Q: What surface does this nanobody cover on its target, a DUF4488 domain-containing protein from Cytophagales?

Target: MKKTLFIICISLLSTAISYGQGQNDFSGSWMYSVTDTPYGNFYGTIILNKSGETYNGKVVNKAGKQYTLDVLRVKGNRLVFSSNVEETNSIFNCSFKGDSVLATIEVKGDKFLYKLKGKKVSGK

Starting nanobody: QVQLVESGGGLVQAGGSLRLSCAASRSTGRIVIMGWYRQAPGKQRELVADILGPDQIYYADSVKGRFTIARDNAKNTAYLQMNSLKPEDTAVYYCNAIILGDRVERLWGQGTQVTVSS

Here is the predicted structure of the unmutated complex.
Amino acid sequence: MKKTLFIICISLLSTAISYGQGQNDFSGSWMYSVTDTPYGNFYGTIILNKSGETYNGKVVNKAGKQYTLDVLRVKGNRLVFSSNVEETNSIFNCSFKGDSVLATIEVKGDKFLYKLKGKKVSGK
Amino acid sequence: QVQLVESGGGLVQAGGSLRLSCAASRSTGRIVIMGWYRQAPGKQRELVADILGPDQIYYADSVKGRFTIARDNAKNTAYLQMNSLKPEDTAVYYCNAIILGDRVERLWGQGTQVTVSS
Repeated sequence: MKKTLFIICISLLSTAISYGQGQNDFSGSWMYSVTDTPYGNFYGTIILNKSGETYNGKVVNKAGKQYTLDVLRVKGNRLVFSSNVEETNSIFNCSFKGDSVLATIEVKGDKFLYKLKGKKVSGK
Repeated sequence: QVQLVESGGGLVQAGGSLRLSCAASRSTGRIVIMGWYRQAPGKQRELVADILGPDQIYYADSVKGRFTIARDNAKNTAYLQMNSLKPEDTAVYYCNAIILGDRVERLWGQGTQVTVSS
């Protein structure tokens, strides 16, 4: 199980030697907002912890409820993860730049494409 | 139950071309990512190319400029056009899909052999 993730990371590292595809470190807490939605505004925190060539973590909503996240893809400054935040199956397609993150969110059964903005919280 | 059906592999001489297809059967959820991994004998499986909606495409450096991935969402099908094939492209190619349904699922095809002779 870990070998499959390790294998993918090793292969990417091997190809990156030629072109310097460095690994950004997205570890930390990212306070986010999702606004301009038909259902109001949503706030919370995405918490990421680096684990080898990938990440684990959780999404914490405004009420403090925690939802596990599962990383589906990491490439360059992009991270794609799934989470059942607010009891809805969601896929977050994140783009990191410095202490900022932008993401689109696709929700099961909903054609609206949600947009997330986030900032890294100082500290850990 | 969703299944991935692959086609298009085979034997080809170096410099030749092949086109792989991967069709997802009926789906109860939205297919978010489709793509191909490959595994050569004695090597670990590696990501070759994938495509998300919207237009986010990845190619491994070893195939950039030679391989093109495309997706037909109406048919739940992805295509991998492989041009200028080299012996080092010889591998079993596995289709992969990520489905956003009642649960998020990762699915694999059965694999199709691509053999490139000198």

A: Mostly strands, bearing the target's basic Arg73, Lys75 and Arg78 and hydrophobic Leu72 and Ile91, plus loop residues Asn89 and Lys108. Numbering is sequential along each chain, not an antibody scheme. All structures and binding effects here are computed estimates that experiments would need to confirm.

Q: The first round pairs p.Tyr58Asp in CDR2 with p.Arg103Lys in CDR3. Tyr58 rests against target Lys75, and Arg103 grazes target Asn89. Do they reduce affinity?

A: No, predicted affinity rises, making this the baseline. Asp58 keeps the Lys75 contact and adds salt bridges to target Arg73 and Arg78, while Lys103 still grazes Asn89. Charge pairing may help, but neither mutation is isolated.

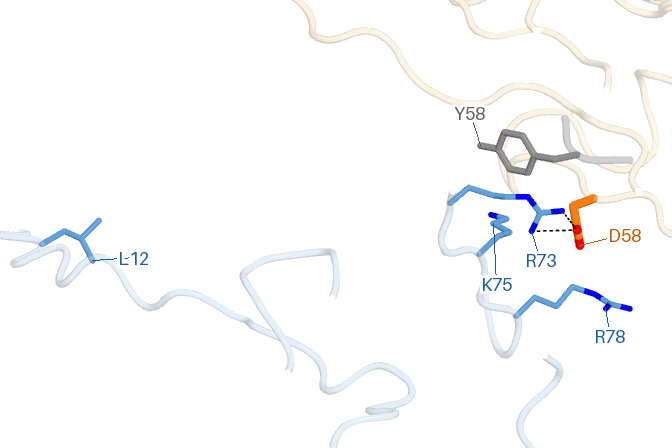
Binder p.Tyr58Asp near target Arg73, Lys75 and Arg78, with the old side chain gray, the new orange and target residues blue. Here and below, any dashes link polar atoms that lie close in one sampled model; the text follows the consensus of the predictions, so the two can differ.

Q: Ile98 in CDR3 only brushes target Leu72 and Ile91. Is p.Ile98Val worth pursuing?

A: Yes, it is predicted to bind better and joins the baseline. Val98 packs against Leu72, and binder Ile33 and Asp50 gain packing on target Arg73, though binder Leu100 loses target Val107. The smaller side chain may let the surfaces settle together.

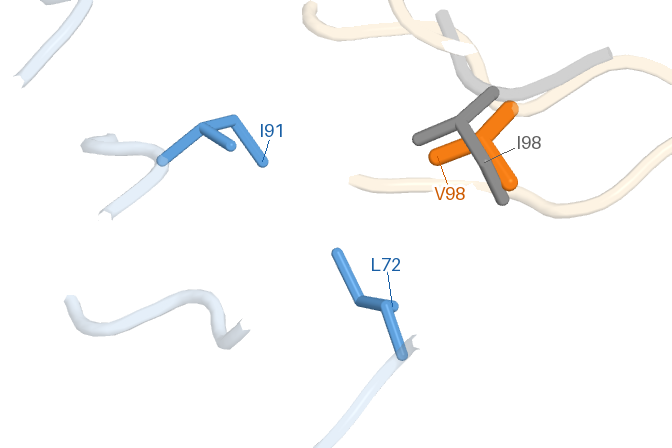
Binder p.Ile98Val near target Leu72 and Ile91.

Q: Asp50 in CDR2 forms a salt bridge with target Arg73. Assess whether p.Asp50Thr damages binding.

A: It does; predicted binding suffers badly. Thr50 hydrogen-bonds to Arg73, but a neutral hydroxyl is probably a poor substitute for a carboxylate. Binder Ile33 also loses Arg73.

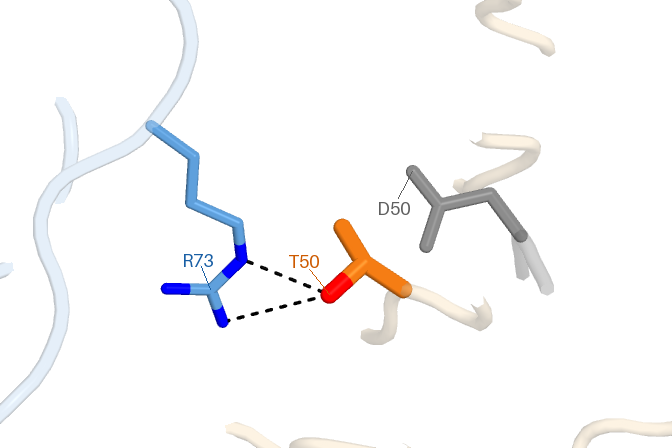
Binder p.Asp50Thr beside target Arg73.

Q: In the current baseline, Asp58 packs and pairs charges with target Lys75. How does p.Asp58Ala change affinity?

A: It probably raises it greatly, and the baseline takes Ala58. Alanine still touches Lys75, although binder framework Lys64 now lies near that like charge. The contacts don't explain the gain; perhaps a small side chain fits best, and aspartate's salt bridge doesn't repay the cost of shedding water.

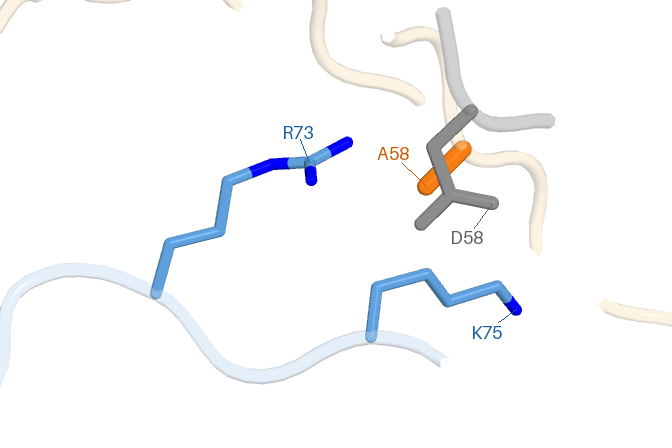
Binder p.Asp58Ala near target Arg73 and Lys75.

Q: Ile99 in CDR3 has no lasting target contact. Does p.Ile99Leu reduce affinity?

A: No, predicted affinity is about the same, and the baseline keeps isoleucine. Leu99 makes no lasting contact either, which likely explains the tolerance.

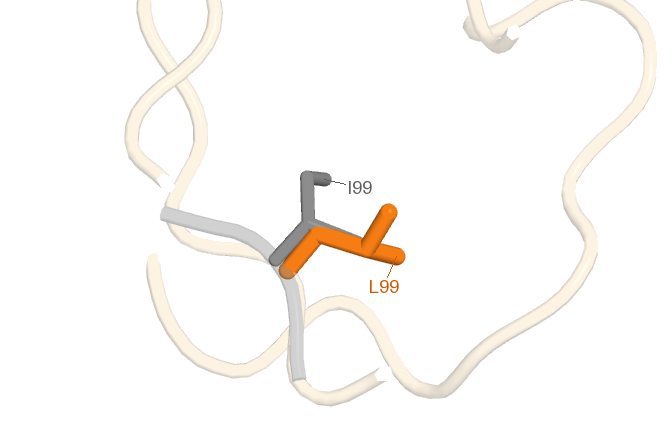
Binder p.Ile99Leu, with no target residue near enough to draw.

Q: Asp50 pairs with target Arg73, and Val98 touches target Leu72. Is p.Asp50Glu with p.Val98Ile worth pursuing?

A: No, it is predicted to bind far worse. Both contacts persist, and binder Arg30 gains hydrogen bonds to the target backbone, but binder Ile33 and Leu52 lose Arg73. Longer side chains may shift the fit. Isoleucine at 98 already fared worse, so glutamate's share is unclear.

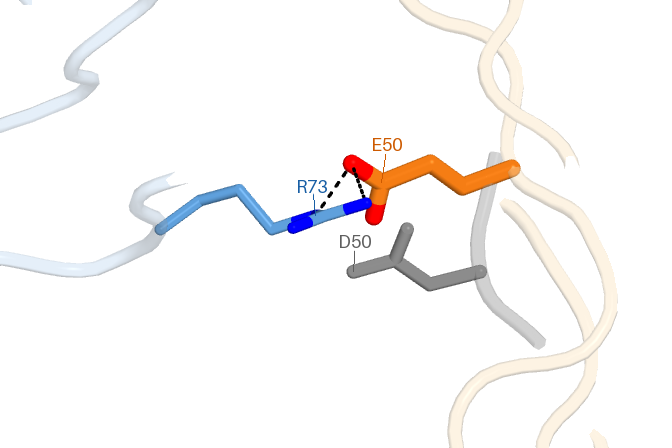
Binder p.Asp50Glu beside target Arg73.

Q: Ile57 in CDR2 skims target Arg73, and Ile99 has no steady partner. Assess whether p.Ile57Pro with p.Ile99Leu damages binding.

A: It does, severely, in the prediction. Their own contacts hardly change, but binder Gln56 gains a backbone hydrogen bond to Arg73 and binder Ile33 loses that residue. Since p.Ile99Leu alone is neutral, proline is the likelier cause.

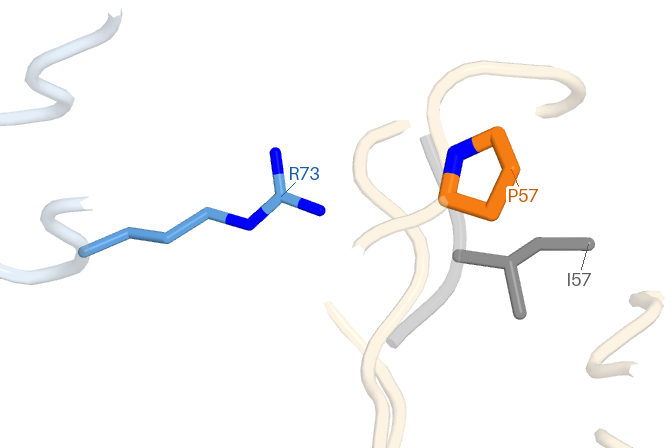
Binder p.Ile57Pro near target Arg73.

Q: Val32 in CDR1 touches target Ile91, while Leu100 in CDR3 lies against target Asn89, Ile91, Glu106 and Lys108. How do p.Val32Glu and p.Leu100Glu together change affinity?

A: They probably lower it sharply, and the variant cannot be placed reliably on the target. Charges against greasy Ile91 and near acidic Glu106 are plausible reasons, though the blame cannot be divided.

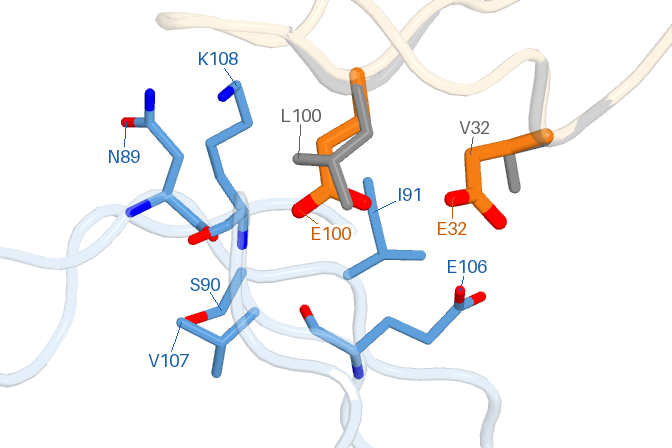
Binder p.Val32Glu and p.Leu100Glu laid onto the earlier pose, near target Asn89, Ile91, Glu106 and Lys108.

Q: Pro54 in CDR2 has no consistent target contact. Does p.Pro54Asp reduce affinity?

A: Yes, the predicted drop is large. Asp54 has no steady partner either, but binder Leu52 moves from target Arg73 to Asn93, and binder Gln56 and Tyr59 gain backbone hydrogen bonds. Proline's rigid ring may hold the loop in shape.

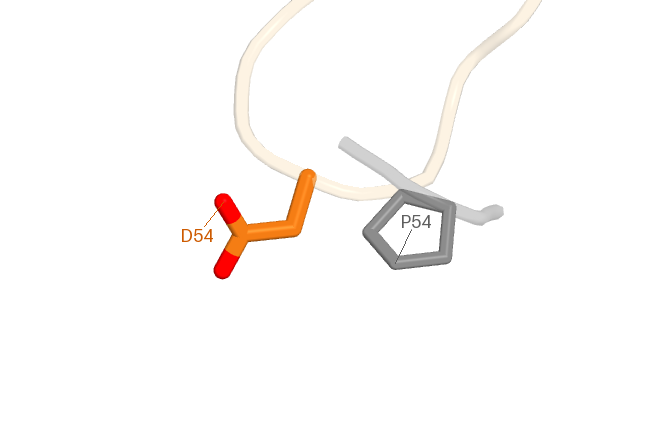
Binder p.Pro54Asp, with the old binder laid onto the new pose and no target residue near enough to draw.

Q: Back to Ile57, which skims target Arg73: is p.Ile57Pro alone worth pursuing?

A: No, it is predicted to bind much worse, so proline suffices for the loss. It still skims Arg73, and binder Gln56 again gains the backbone bond. Proline lacks an amide hydrogen and restricts the backbone, which may distort this stretch.

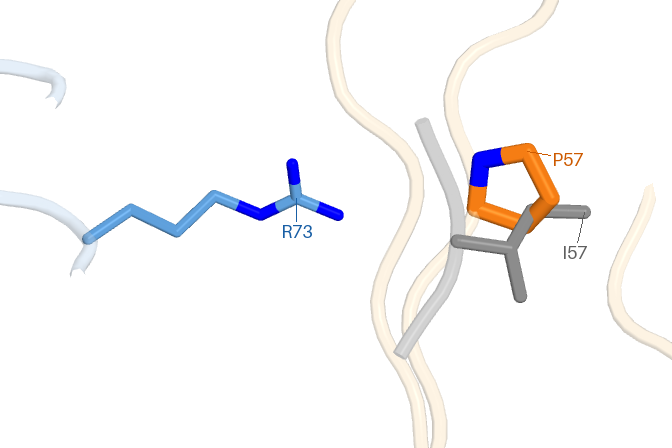
Binder p.Ile57Pro alone, near target Arg73.

Q: Gln56 in CDR2 hydrogen-bonds to target Arg78 and Asn93. Assess whether p.Gln56Glu damages binding.

A: It does; predicted binding suffers. Glu56 forms a salt bridge with Arg78 and still bonds to Asn93, so the contacts offer no clear explanation. A neutral amide, which both donates and accepts hydrogen bonds, may suit the site better.

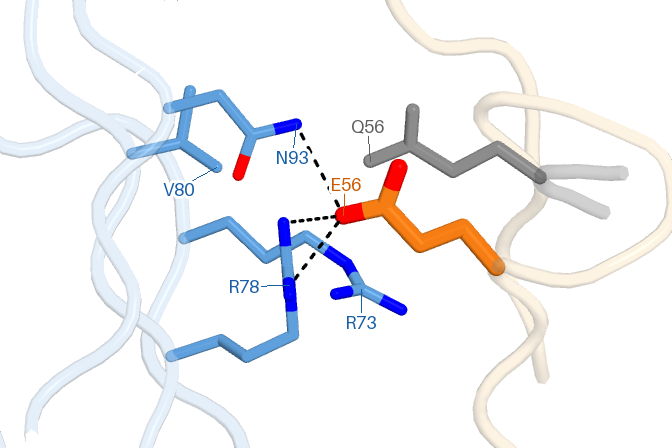
Binder p.Gln56Glu near target Arg78 and Asn93.

Q: Binder Arg106 in CDR3 hydrogen-bonds to the backbone of target Leu72. How does p.Arg106Lys change affinity?

A: It probably lowers it a great deal. Lys106 touches Leu72 without the hydrogen bond. The charge is unchanged, so arginine's reach and guanidinium geometry seem to matter.

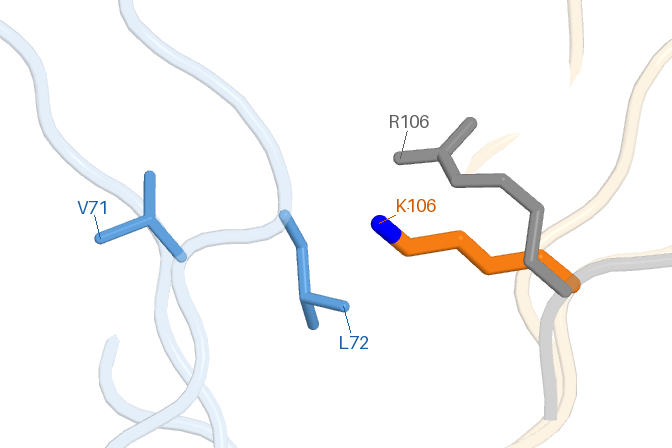
Binder p.Arg106Lys near target Val71 and Leu72.

Q: Gln56 bonds to target Arg78 and Asn93, and Leu100 contacts target Asn89, Ile91, Glu106 and Lys108. Does p.Gln56Met with p.Leu100Phe reduce affinity?

A: Yes, markedly, by prediction. Met56 merely rests on Arg78. Phe100 adds target Val107, but binder Gly101 loses its backbone bond to Asn89. Either mutation could be responsible, as hydrogen bonds vanish at both sites.

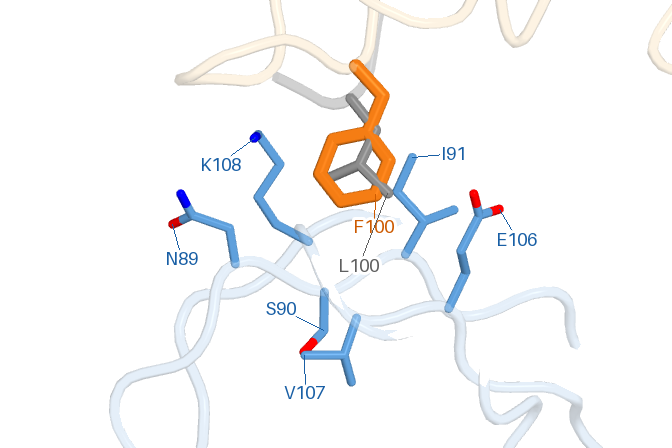
Binder p.Leu100Phe near target Asn89, Ile91, Glu106, Val107 and Lys108.

Q: Leu52 in CDR2 lies against target Arg73. Is p.Leu52Phe worth pursuing?

A: No, modelled binding is far weaker. Phe52 additionally reaches target Val80 and Asn93, but binder Gln56 loses its bonds to Arg78 and Asn93, and binder Gly101 its bond to target Asn89. The ring probably crowds out better interactions.

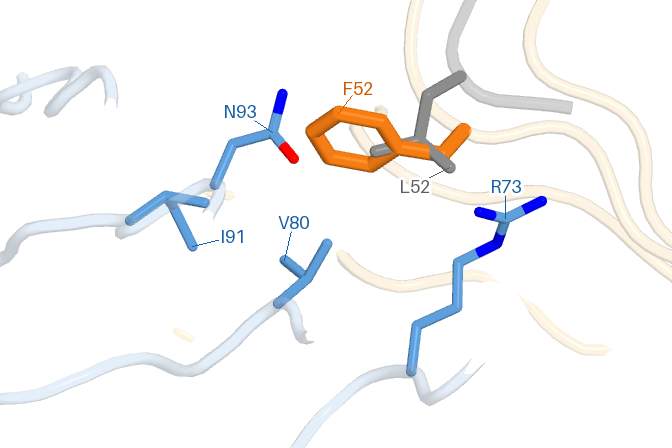
Binder p.Leu52Phe near target Arg73, Val80, Ile91 and Asn93.

Q: With Gln56 bonded to target Arg78 and Asn93, assess whether p.Gln56Met alone damages binding.

A: It does; predicted binding falls steeply. Met56 touches Arg78 but makes neither bond, suggesting that polarity matters here. This could account for the earlier pair's loss, leaving Phe100's own effect unknown.

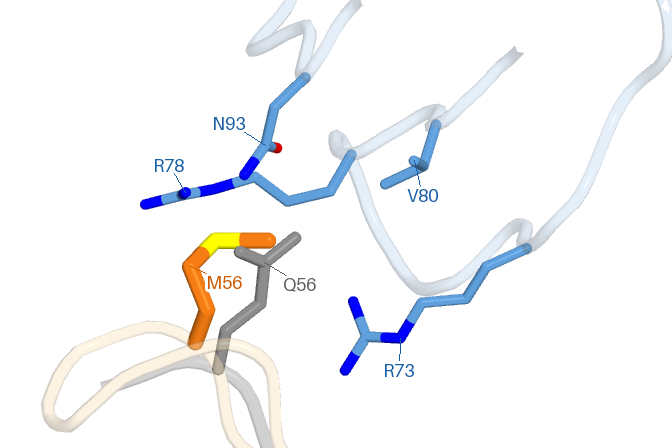
Binder p.Gln56Met near target Arg78 and Asn93.

Q: Asp50 holds its salt bridge to target Arg73. How does p.Asp50Phe change affinity?

A: It probably lowers it substantially. Phe50 packs against target Arg73 and Arg78, and binder Asn96 gains a hydrogen bond to Arg73. However, the salt bridge disappears, binder Leu52 loses Arg73 and binder Gln56 loses its Arg78 bond. Bulk apparently cannot replace a compact negative charge.

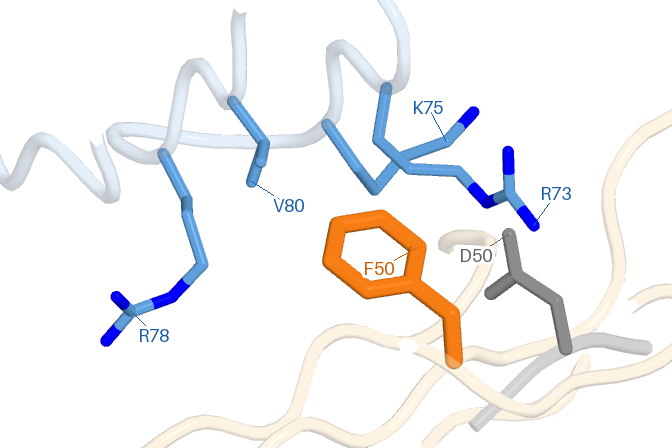
Binder p.Asp50Phe near target Arg73, Lys75, Arg78 and Val80.

Q: Which design comes out best?

A: The baseline from round four, carrying p.Tyr58Ala, p.Ile98Val and p.Arg103Lys, the last never examined alone. It is predicted to bind far better than the start, with a confidently modelled interface.

Final nanobody: QVQLVESGGGLVQAGGSLRLSCAASRSTGRIVIMGWYRQAPGKQRELVADILGPDQIAYADSVKGRFTIARDNAKNTAYLQMNSLKPEDTAVYYCNAVILGDKVERLWGQGTQVTVSS

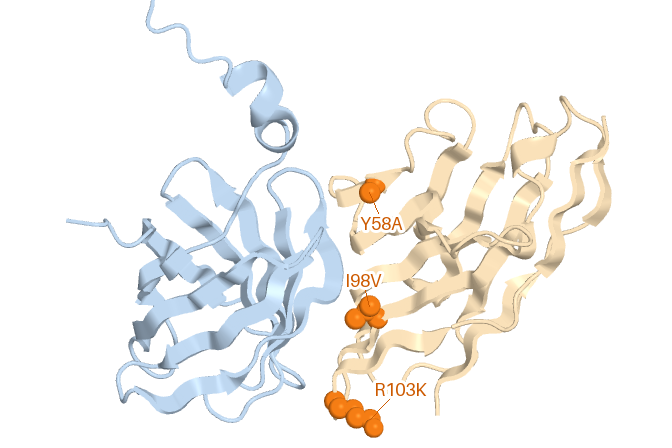
The final complex, with the target pale blue, the binder pale orange and side chains that differ from the start as orange spheres.

Q: What does this target want from a binder?

A: The predictions favor binder Asp50 paired with target Arg73 and flanked by binder Ile33 and Leu52, a neutral Gln56 bonding to target Arg78 and Asn93, and Arg106 reaching target Leu72's backbone. They favor small side chains at 58 and 98: alanine against target Lys75, valine against Leu72.

The best model also places the binder's hydrophobic Val32, Leu100 and Val104 on target Ile91, its Gly101 and Asp102 backbone on target Asn89, and its Arg30 on target Glu106.

The predictions argue against aromatic rings at 50 or 52, trading Pro54 for aspartate, proline at 57, and acids at 32 and 100 together. Although the patch is basic, extra salt bridges do not reliably improve computed binding; side chains that fit without disturbing their neighbors fare best.